# A nanobody against a DUF1828 domain-containing protein

The target is a DUF1828 domain-containing protein from Anaerobutyricum hallii.

Target sequence: MRLEGETVLFTDDGYTLNPLYMTGLQLAPAQKKALDSILRQYGVTLNGNALETKSSIETFAQRKHLFLQAIMRVDAFLSDVCLMT

Starting nanobody, numbered sequentially along its chain: QVQLQESGGGLVQPGGSLRLSCAASGTISSSNTMGWYRQAPGKERELVASIIGGRGKAYAESVEGRFTISRDNVKNTLYLQMNSLKPEDTAMYYCRDSSSDSWGQGTQVTVSS

This is the structural model for those sequences.
Amino acid sequence: MRLEGETVLFTDDGYTLNPLYMTGLQLAPAQKKALDSILRQYGVTLNGNALETKSSIETFAQRKHLFLQAIMRVDAFLSDVCLMT
Amino acid sequence: QVQLQESGGGLVQPGGSLRLSCAASGTISSSNTMGWYRQAPGKERELVASIIGGRGKAYAESVEGRFTISRDNVKNTLYLQMNSLKPEDTAMYYCRDSSSDSWGQGTQVTVSS
């Protein structure tokens, strides 16, 4: 039997953005827009602090790759934010 | 070569919880993809949950919110916390390491009233 409508949820459980919140660092409006732009570029959304995206079973490998790239881009973004302080 | 040993399965009532463990031996990178798959009688093996790239996670929609995957890199152990279990979760659960394409022998989970 084929499972119709199968969806896979990708999440980082908030791990990527957690250092920002634990340090109390607030993003300036331009930085927040930059973060939103990065997330949109990879088709990633926020659920609280968690980065999330979905795929079908058939698109799993492509979505996995893009999600990992998104995490790396957000990591680089946060490193840049920390260096600007 | 990677060798995987699952444990923690058993018989549980609907609504119950189980925690599966998968002990890995051999050389494992903390950044490789590992996951849990399940196969019920007469069905194909399906993805349940996976840890990807060291800290990303993937869940089948049918278990999202009820199951939690985690990994202890010091002990080389992958876990699956299964809460709010349903009869449709009944299956043989397998651990997999994607980089070596290794599978464990499986642990049976049976959810029955």
């Amino acid at each position: 039997m084929r499972l119709e409508g199968e969806t896979v949820l990708f999440t980082d459980d908030g791990y990527t953005l957690n250092p920002l919140y634990m340090t109390g660092l607030q993003l300036a409006p331009a930085q927040k827009k930059a973060l939103d732009s990065i997330l949109r570029q990879y088709g990633v959304t926020l659920n609280g602090n968690a980065l999330e995206t979905k795929s079908s079973i058939e698109t799993f490998a492509q979505r996995k790759h893009l999600f990992l790239q998104a995490i790396m881009r957000v990591d680089a973004f946060l490193s840049d934010v920390c260096l600007m302080t | 070569q990677v060798q995987l040993q699952e444990s923690g399965g058993g018989l549980v009532q609907p609504g119950g919880s189980l925690r599966l463990s998968c002990a890995a031996s051999g050389t494992i990178s903390s950044s490789n993809t590992m996951g849990w798959y399940r196969q019920a009688p007469g069905k194909e093996r399906e993805l349940v949950a996976s840890i990807i790239g060291g800290r990303g996670k993937a869940y089948a929609e049918s278990v999202e919110g009820r199951f939690t995957i985690s990994r202890d890199n010091v002990k080389n152990t992958l876990y699956l916390q299964m809460n709010s279990l349903k009869p449709e979760d009944t299956a043989m659960y397998y651990c997999r390491d994607s980089s070596s394409d290794s599978w464990g022998q499986g642990t049976q989970v049976t959810v029955s009233s």

Every structure and binding outcome here is computed, and none is measured.

## Thr33Ser/Gly54Tyr/Tyr59Phe

Is Thr33Ser/Gly54Tyr/Tyr59Phe likely to harm binding?

Prediction: No, it is likely beneficial, and this variant becomes the parent.

In the binder's CDR2, Tyr54 reaches target Ile71, where glycine made no lasting contact. Phe59 keeps tyrosine's backbone hydrogen bond to target Leu9 and its contact with Thr11. In CDR1, Ser33 gives up a faint touch on target Lys64, while framework Glu61 gains a salt bridge to target Lys54. Added hydrophobic contact may help, but no single mutation can take the credit.

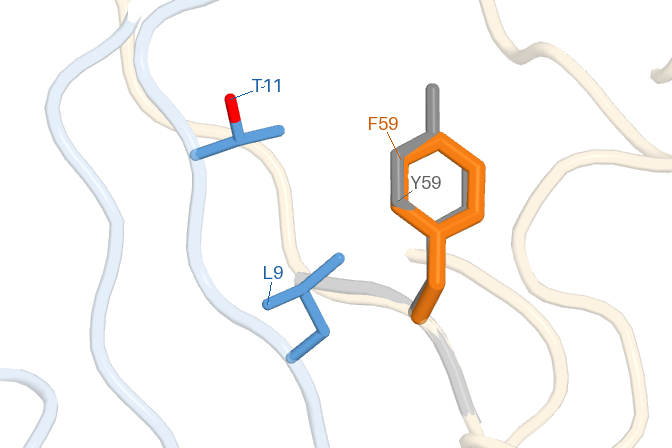
Tyr59Phe beside target Leu9 and Thr11, with the old side chain gray, the new one orange and target residues blue. These views use one predicted model apiece and draw its polar contacts as dashes; some don't hold up in repeat predictions, and the text doesn't count them.

## Ile52Val/Gly53Glu/Tyr54Phe

Does Ile52Val/Gly53Glu/Tyr54Phe make the complex less stable?

Prediction: Yes, much less stable.

Val52 retains isoleucine's contacts with target Phe10 and Lys64 and adds Leu68, while Phe54 loses Ile71. Glu53 presses against target Leu68, which glycine only brushed. A charge on this greasy surface is a plausible culprit, though it is not tested alone.

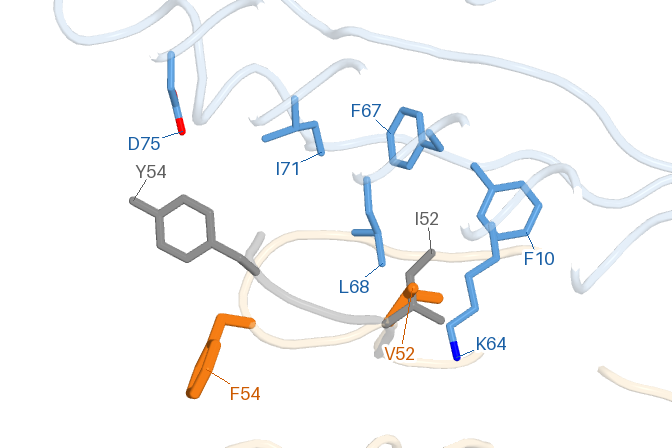
Ile52Val and Tyr54Phe near target Phe10, Lys64, Leu68 and Ile71.

## Ile52Tyr/Lys57Phe/Phe59Ile

Is Ile52Tyr/Lys57Phe/Phe59Ile a stronger binder than the parent?

Prediction: No, far weaker.

No reliable binding mode emerges, so we must reason from the parent. Phenylalanine cannot replace the salt bridge from Lys57 to target Asp13, and tyrosine may crowd the space Ile52 fills against target Phe10 and Lys64.

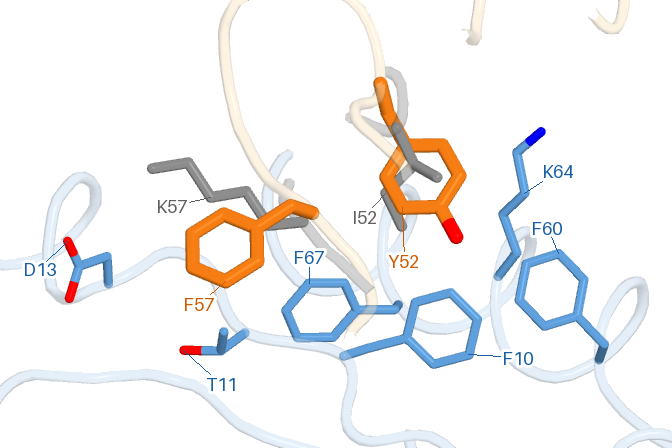
Lys57Phe and Ile52Tyr with target Phe10, Asp13 and Lys64.

## Tyr54Ile

Is the interaction likely to be reinforced by Tyr54Ile?

Prediction: No, it is likely left as is, and we keep the parent.

Isoleucine loses the ring's contact with target Ile71, while binder Arg55 gains a hydrogen bond to target Thr16. Either these changes offset each other or the ring contributes little here.

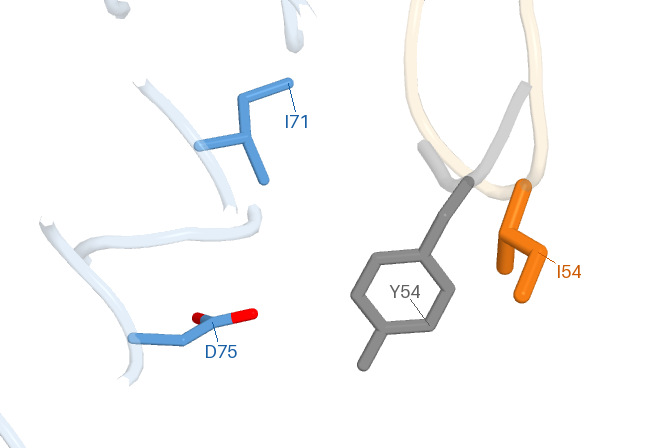
Tyr54Ile near target Ile71 and Asp75.

## Phe59Leu

Where does Phe59Leu belong: stronger binder, weaker binder or no change?

Prediction: No change, so the parent stays.

Leucine lets go of target Thr11 but preserves the backbone hydrogen bond to Leu9. Binder Arg55 picks up target Thr16 and Ile71. The main chain at 59 may matter more than the ring.

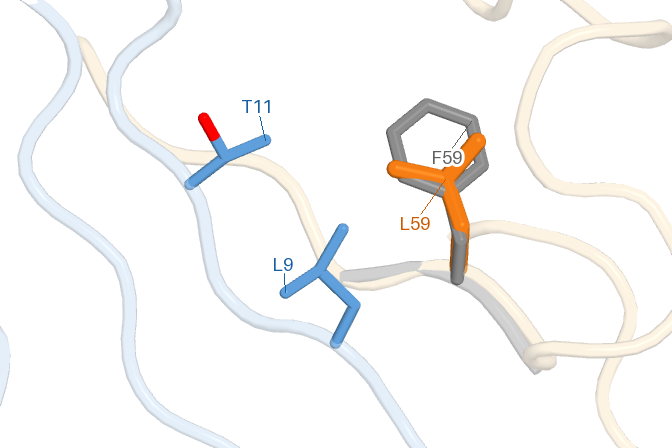
Phe59Leu beside target Leu9 and Thr11.

## Gly56Met

Suppose we are considering ordering Gly56Met. Does it bind better or worse than the parent?

Prediction: Better, and it becomes the parent.

Glycine only grazed target Thr11. Methionine extends from CDR2 to target Phe10, Lys64, Phe67, Leu68 and Ile71, and binder Arg55 gains a hydrogen bond to target Thr16. This mutation acts alone, so it earns the credit. Its flexible, nonpolar side chain probably fills hydrophobic space that glycine left empty.

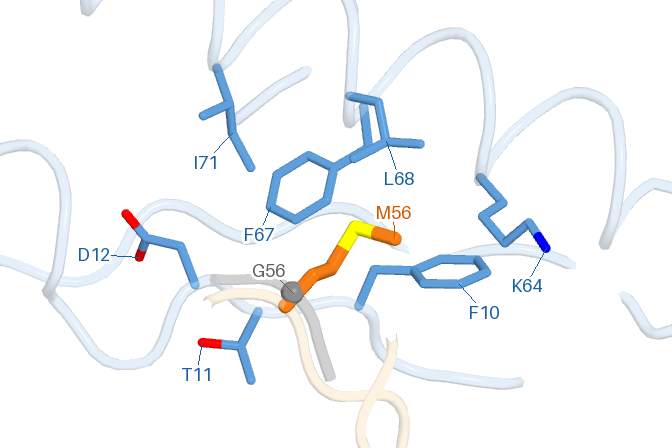
Gly56Met among target Phe10, Lys64, Phe67, Leu68 and Ile71.

## Arg55Lys/Lys57His

Should we expect Arg55Lys/Lys57His to hurt binding?

Prediction: Yes, it is likely very harmful.

Lys55 keeps arginine's salt bridge to target Asp75 but loses Tyr15 and Thr16. His57 reduces the salt bridge with target Asp13 to a hydrogen bond. Binder Glu61 and Ser62 also lose backbone hydrogen bonds to target Glu6. These modest-looking substitutions seem to sacrifice both arginine's broad contact and lysine's dependable charge.

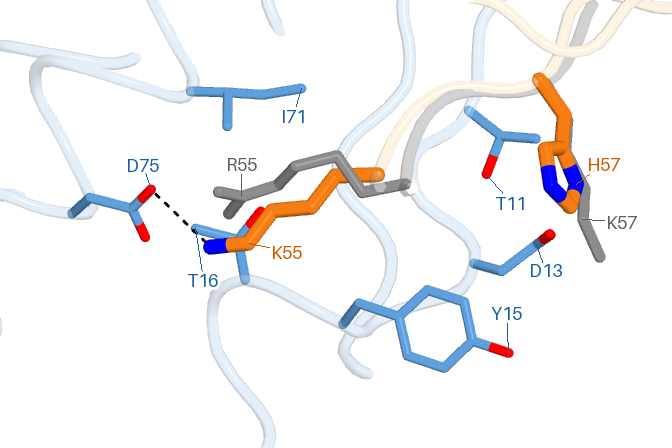
Arg55Lys and Lys57His with target Asp13, Tyr15, Thr16 and Asp75.

## Arg55Asn/Lys57Glu/Phe59Tyr

Does Arg55Asn/Lys57Glu/Phe59Tyr destabilize the association?

Prediction: Yes, severely.

The modelled placement is too uncertain to show new contacts. In the parent, Arg55 and Lys57 pair with target Asp75 and Asp13. Both positive charges are now gone, and Glu57 would probably repel that second aspartate.

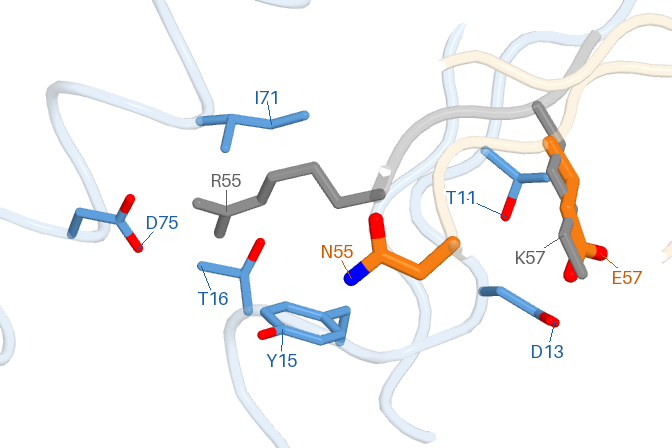
Arg55Asn and Lys57Glu laid onto the parent's pose, near target Asp13 and Asp75.

## Lys57Leu

Does Lys57Leu bind more strongly than the parent?

Prediction: No, more weakly.

Leucine keeps the backbone hydrogen bond to target Thr11 and rests against both Thr11 and Asp13, but the salt bridge disappears. Binder Glu64 also moves away from the like-charged target Glu52, yet that does not rescue the variant. We can infer that nonpolar contact is a poor substitute for charge at 57.

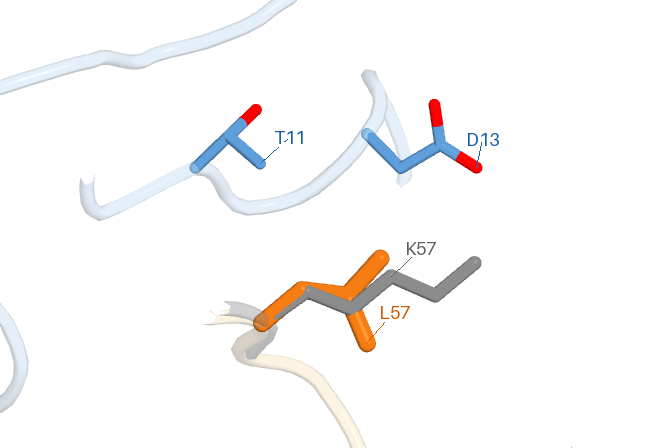
Lys57Leu beside target Thr11 and Asp13.

## Tyr54Arg/Phe59Pro

Is Tyr54Arg/Phe59Pro likely to strengthen the interaction?

Prediction: No, it likely undermines it badly.

The binder finds no convincing position on the target. Proline lacks an amide hydrogen and restricts the main chain, so it may disrupt the backbone pairing of position 59 with target Leu9. Arg54 also removes a ring that, in this parent, lies against target Tyr15.

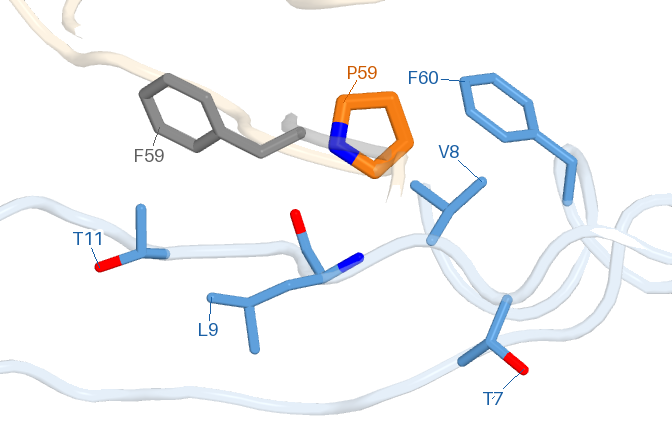
Phe59Pro laid onto the parent's pose, beside target Val8, Leu9 and Thr11.

## Tyr54Ile/Phe59Tyr

Which bin takes Tyr54Ile/Phe59Tyr: stronger, weaker or unchanged?

Prediction: Weaker binder.

Tyr59 reproduces phenylalanine's contacts with target Leu9 and Thr11, but Ile54 only skims Tyr15, and binder Glu61 and Ser62 lose hydrogen bonds to target Glu6. Tyr54Ile was neutral earlier. The ring may matter more now that it meets target Tyr15, or the hydroxyl at 59 may carry a cost.

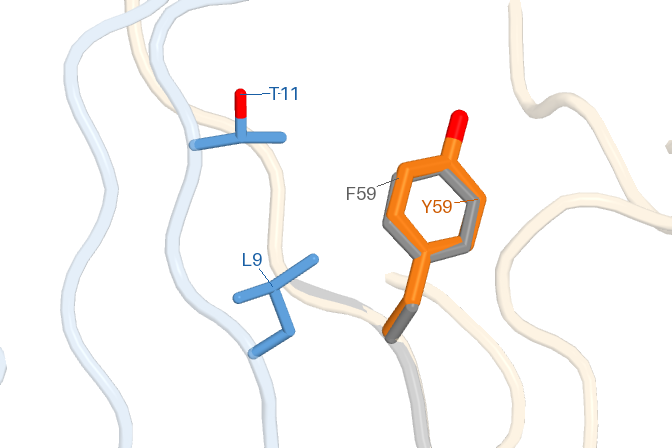
Phe59Tyr beside target Leu9 and Thr11.

## Ile52Val/Arg55Pro

If we order Ile52Val/Arg55Pro, should we expect better or worse binding?

Prediction: Better, and this is the new parent.

Pro55 surrenders arginine's links to target Asp75 and Thr16, keeps Tyr15 and adds Ile71. Val52 holds target Phe10 and Lys64 as isoleucine did. Binder Ala58 gains target Phe60, while Met56 loses Phe10. Proline may stiffen the loop in a shape that suits this nonpolar surface, though the credit belongs to the pair. Evidently, the salt bridge at 55 is replaceable.

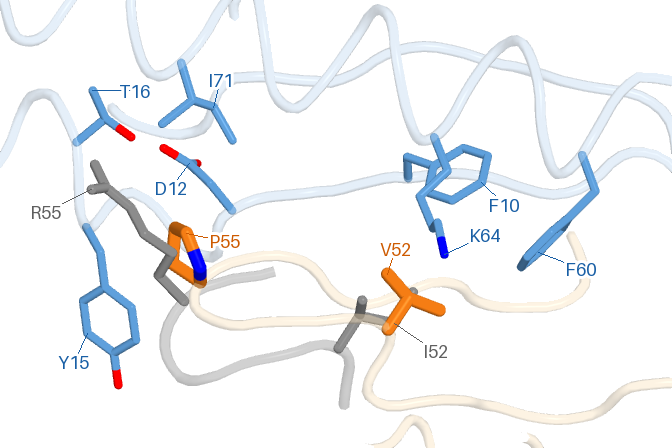
Arg55Pro and Ile52Val with target Phe10, Tyr15, Lys64 and Ile71.

## Tyr54Ala/Lys57Arg/Phe59Tyr

Is Tyr54Ala/Lys57Arg/Phe59Tyr likely to be harmful?

Prediction: Yes, very much so.

Ala54 loses target Tyr15. Arg57 keeps the backbone bond to target Thr11 but, despite its charge, no longer engages Asp13. Tyr59 leaves the local contacts intact. The drop may reflect two holds released together, and the right charge does not guarantee a salt bridge.

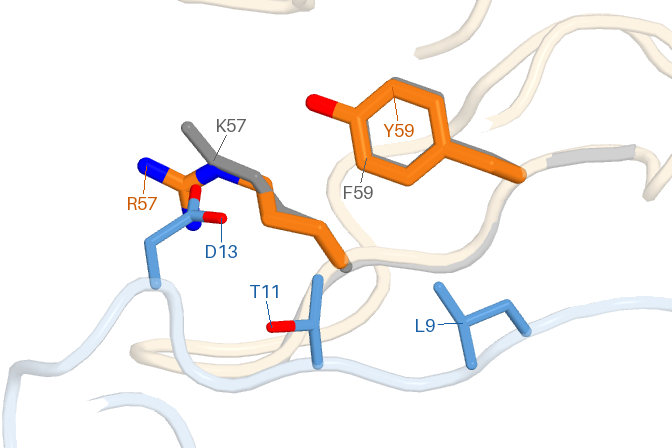
Phe59Tyr and Lys57Arg with target Leu9, Thr11 and Asp13.

## Pro55Ser/Lys57Arg

Does the complex lose stability with Pro55Ser/Lys57Arg?

Prediction: Yes, a great deal.

There is no trustworthy pose to inspect. Serine is more flexible than proline and offers less nonpolar surface to target Tyr15 and Ile71. Arginine may again miss target Asp13, which lysine reaches.

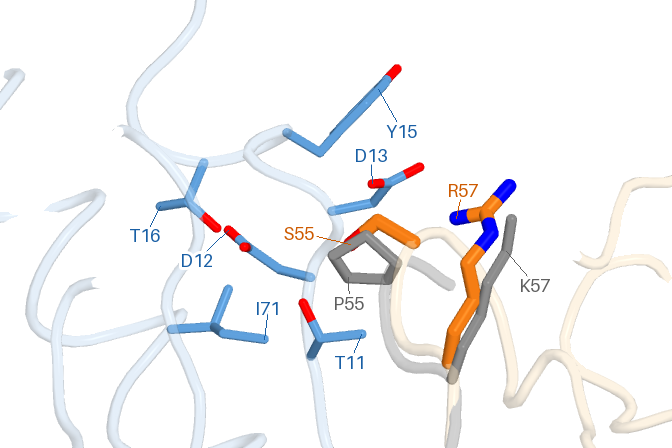
Lys57Arg and Pro55Ser near target Asp13, Tyr15 and Ile71.

## Pro55Gln

Is Pro55Gln a tighter binder than the parent?

Prediction: No, far weaker.

Glutamine still meets target Tyr15 but loses Ile71. Farther away, binder Val52 loses target Phe10, and framework Tyr37 loses target Leu3. These scattered losses suggest that proline helps seat the whole binder. Glutamine offers neither its rigidity nor arginine's earlier salt bridge.

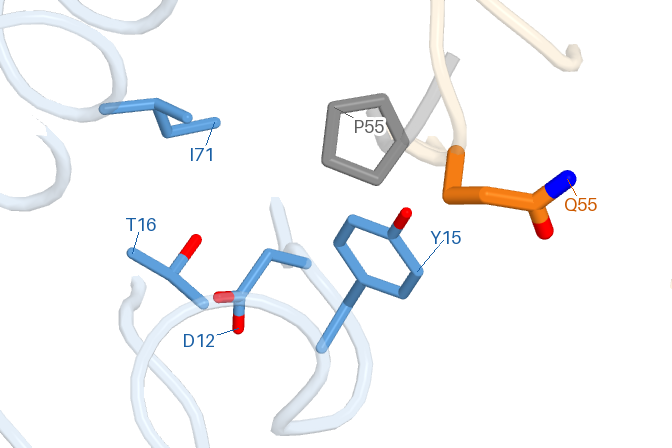
Pro55Gln near target Tyr15 and Ile71.

## Tyr54Phe/Pro55Ser/Met56Leu

Would Tyr54Phe/Pro55Ser/Met56Leu reinforce the interaction?

Prediction: No, it likely weakens it greatly.

No dependable complex is modelled. In the parent, these residues together cover target Tyr15, Lys64, Phe67, Leu68 and Ile71. Losing proline is a reasonable suspect, given Pro55Gln, and branched leucine may fit less well than methionine, but we cannot separate the effects.

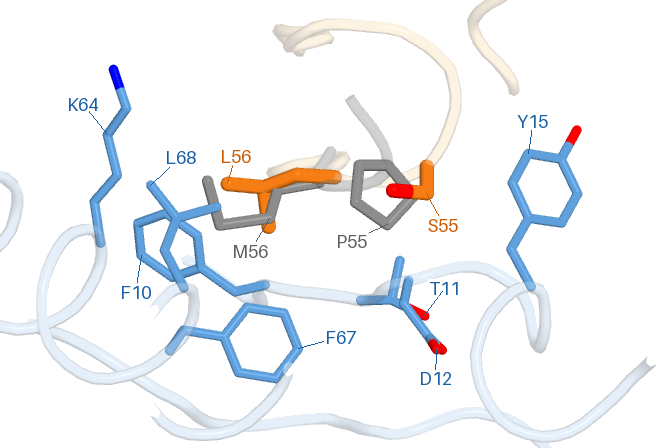
Met56Leu and Pro55Ser with target Tyr15, Lys64, Phe67 and Leu68.

## What does this target want from a binder?

The best design is the Ile52Val/Arg55Pro variant, carrying Thr33Ser/Ile52Val/Gly54Tyr/Arg55Pro/Gly56Met/Tyr59Phe relative to the start. It is predicted to bind far better than the starting nanobody, with a confidently modelled interface.

Final sequence: QVQLQESGGGLVQPGGSLRLSCAASGTISSSNSMGWYRQAPGKERELVASIVGYPMKAFAESVEGRFTISRDNVKNTLYLQMNSLKPEDTAMYYCRDSSSDSWGQGTQVTVSS

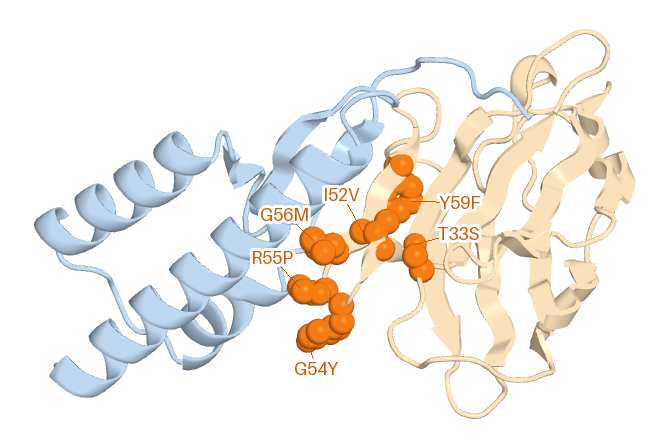
The final complex, with the target pale blue, the binder pale orange and the side chains changed from the start as orange spheres.

The predictions favor a CDR2 that covers the target's hydrophobic surface. Flexible Met56 lies against target Lys64, Phe67, Leu68 and Ile71, while compact Val52 and Ala58 flank target Phe10. Rigid Pro55 and aromatic Tyr54 meet target Tyr15, though support for the tyrosine is less direct.

They also favor backbone pairing from binder positions 57, 59 and 61 to target Thr11, Leu9 and Thr7. Position 57 does best with lysine, which bridges to target Asp13, while 59 accepts phenylalanine or, in an earlier parent, leucine. The framework extends the interface, with Glu61 pairing with target Lys54 and Ser62 bonding to target Glu6.

The predictions argue against trading Lys57 for leucine or Pro55 for glutamine. Other replacements at 57, serine at 55, bulk at 52, an acid at 53 and proline at 59 also look risky, although each appears only alongside other mutations.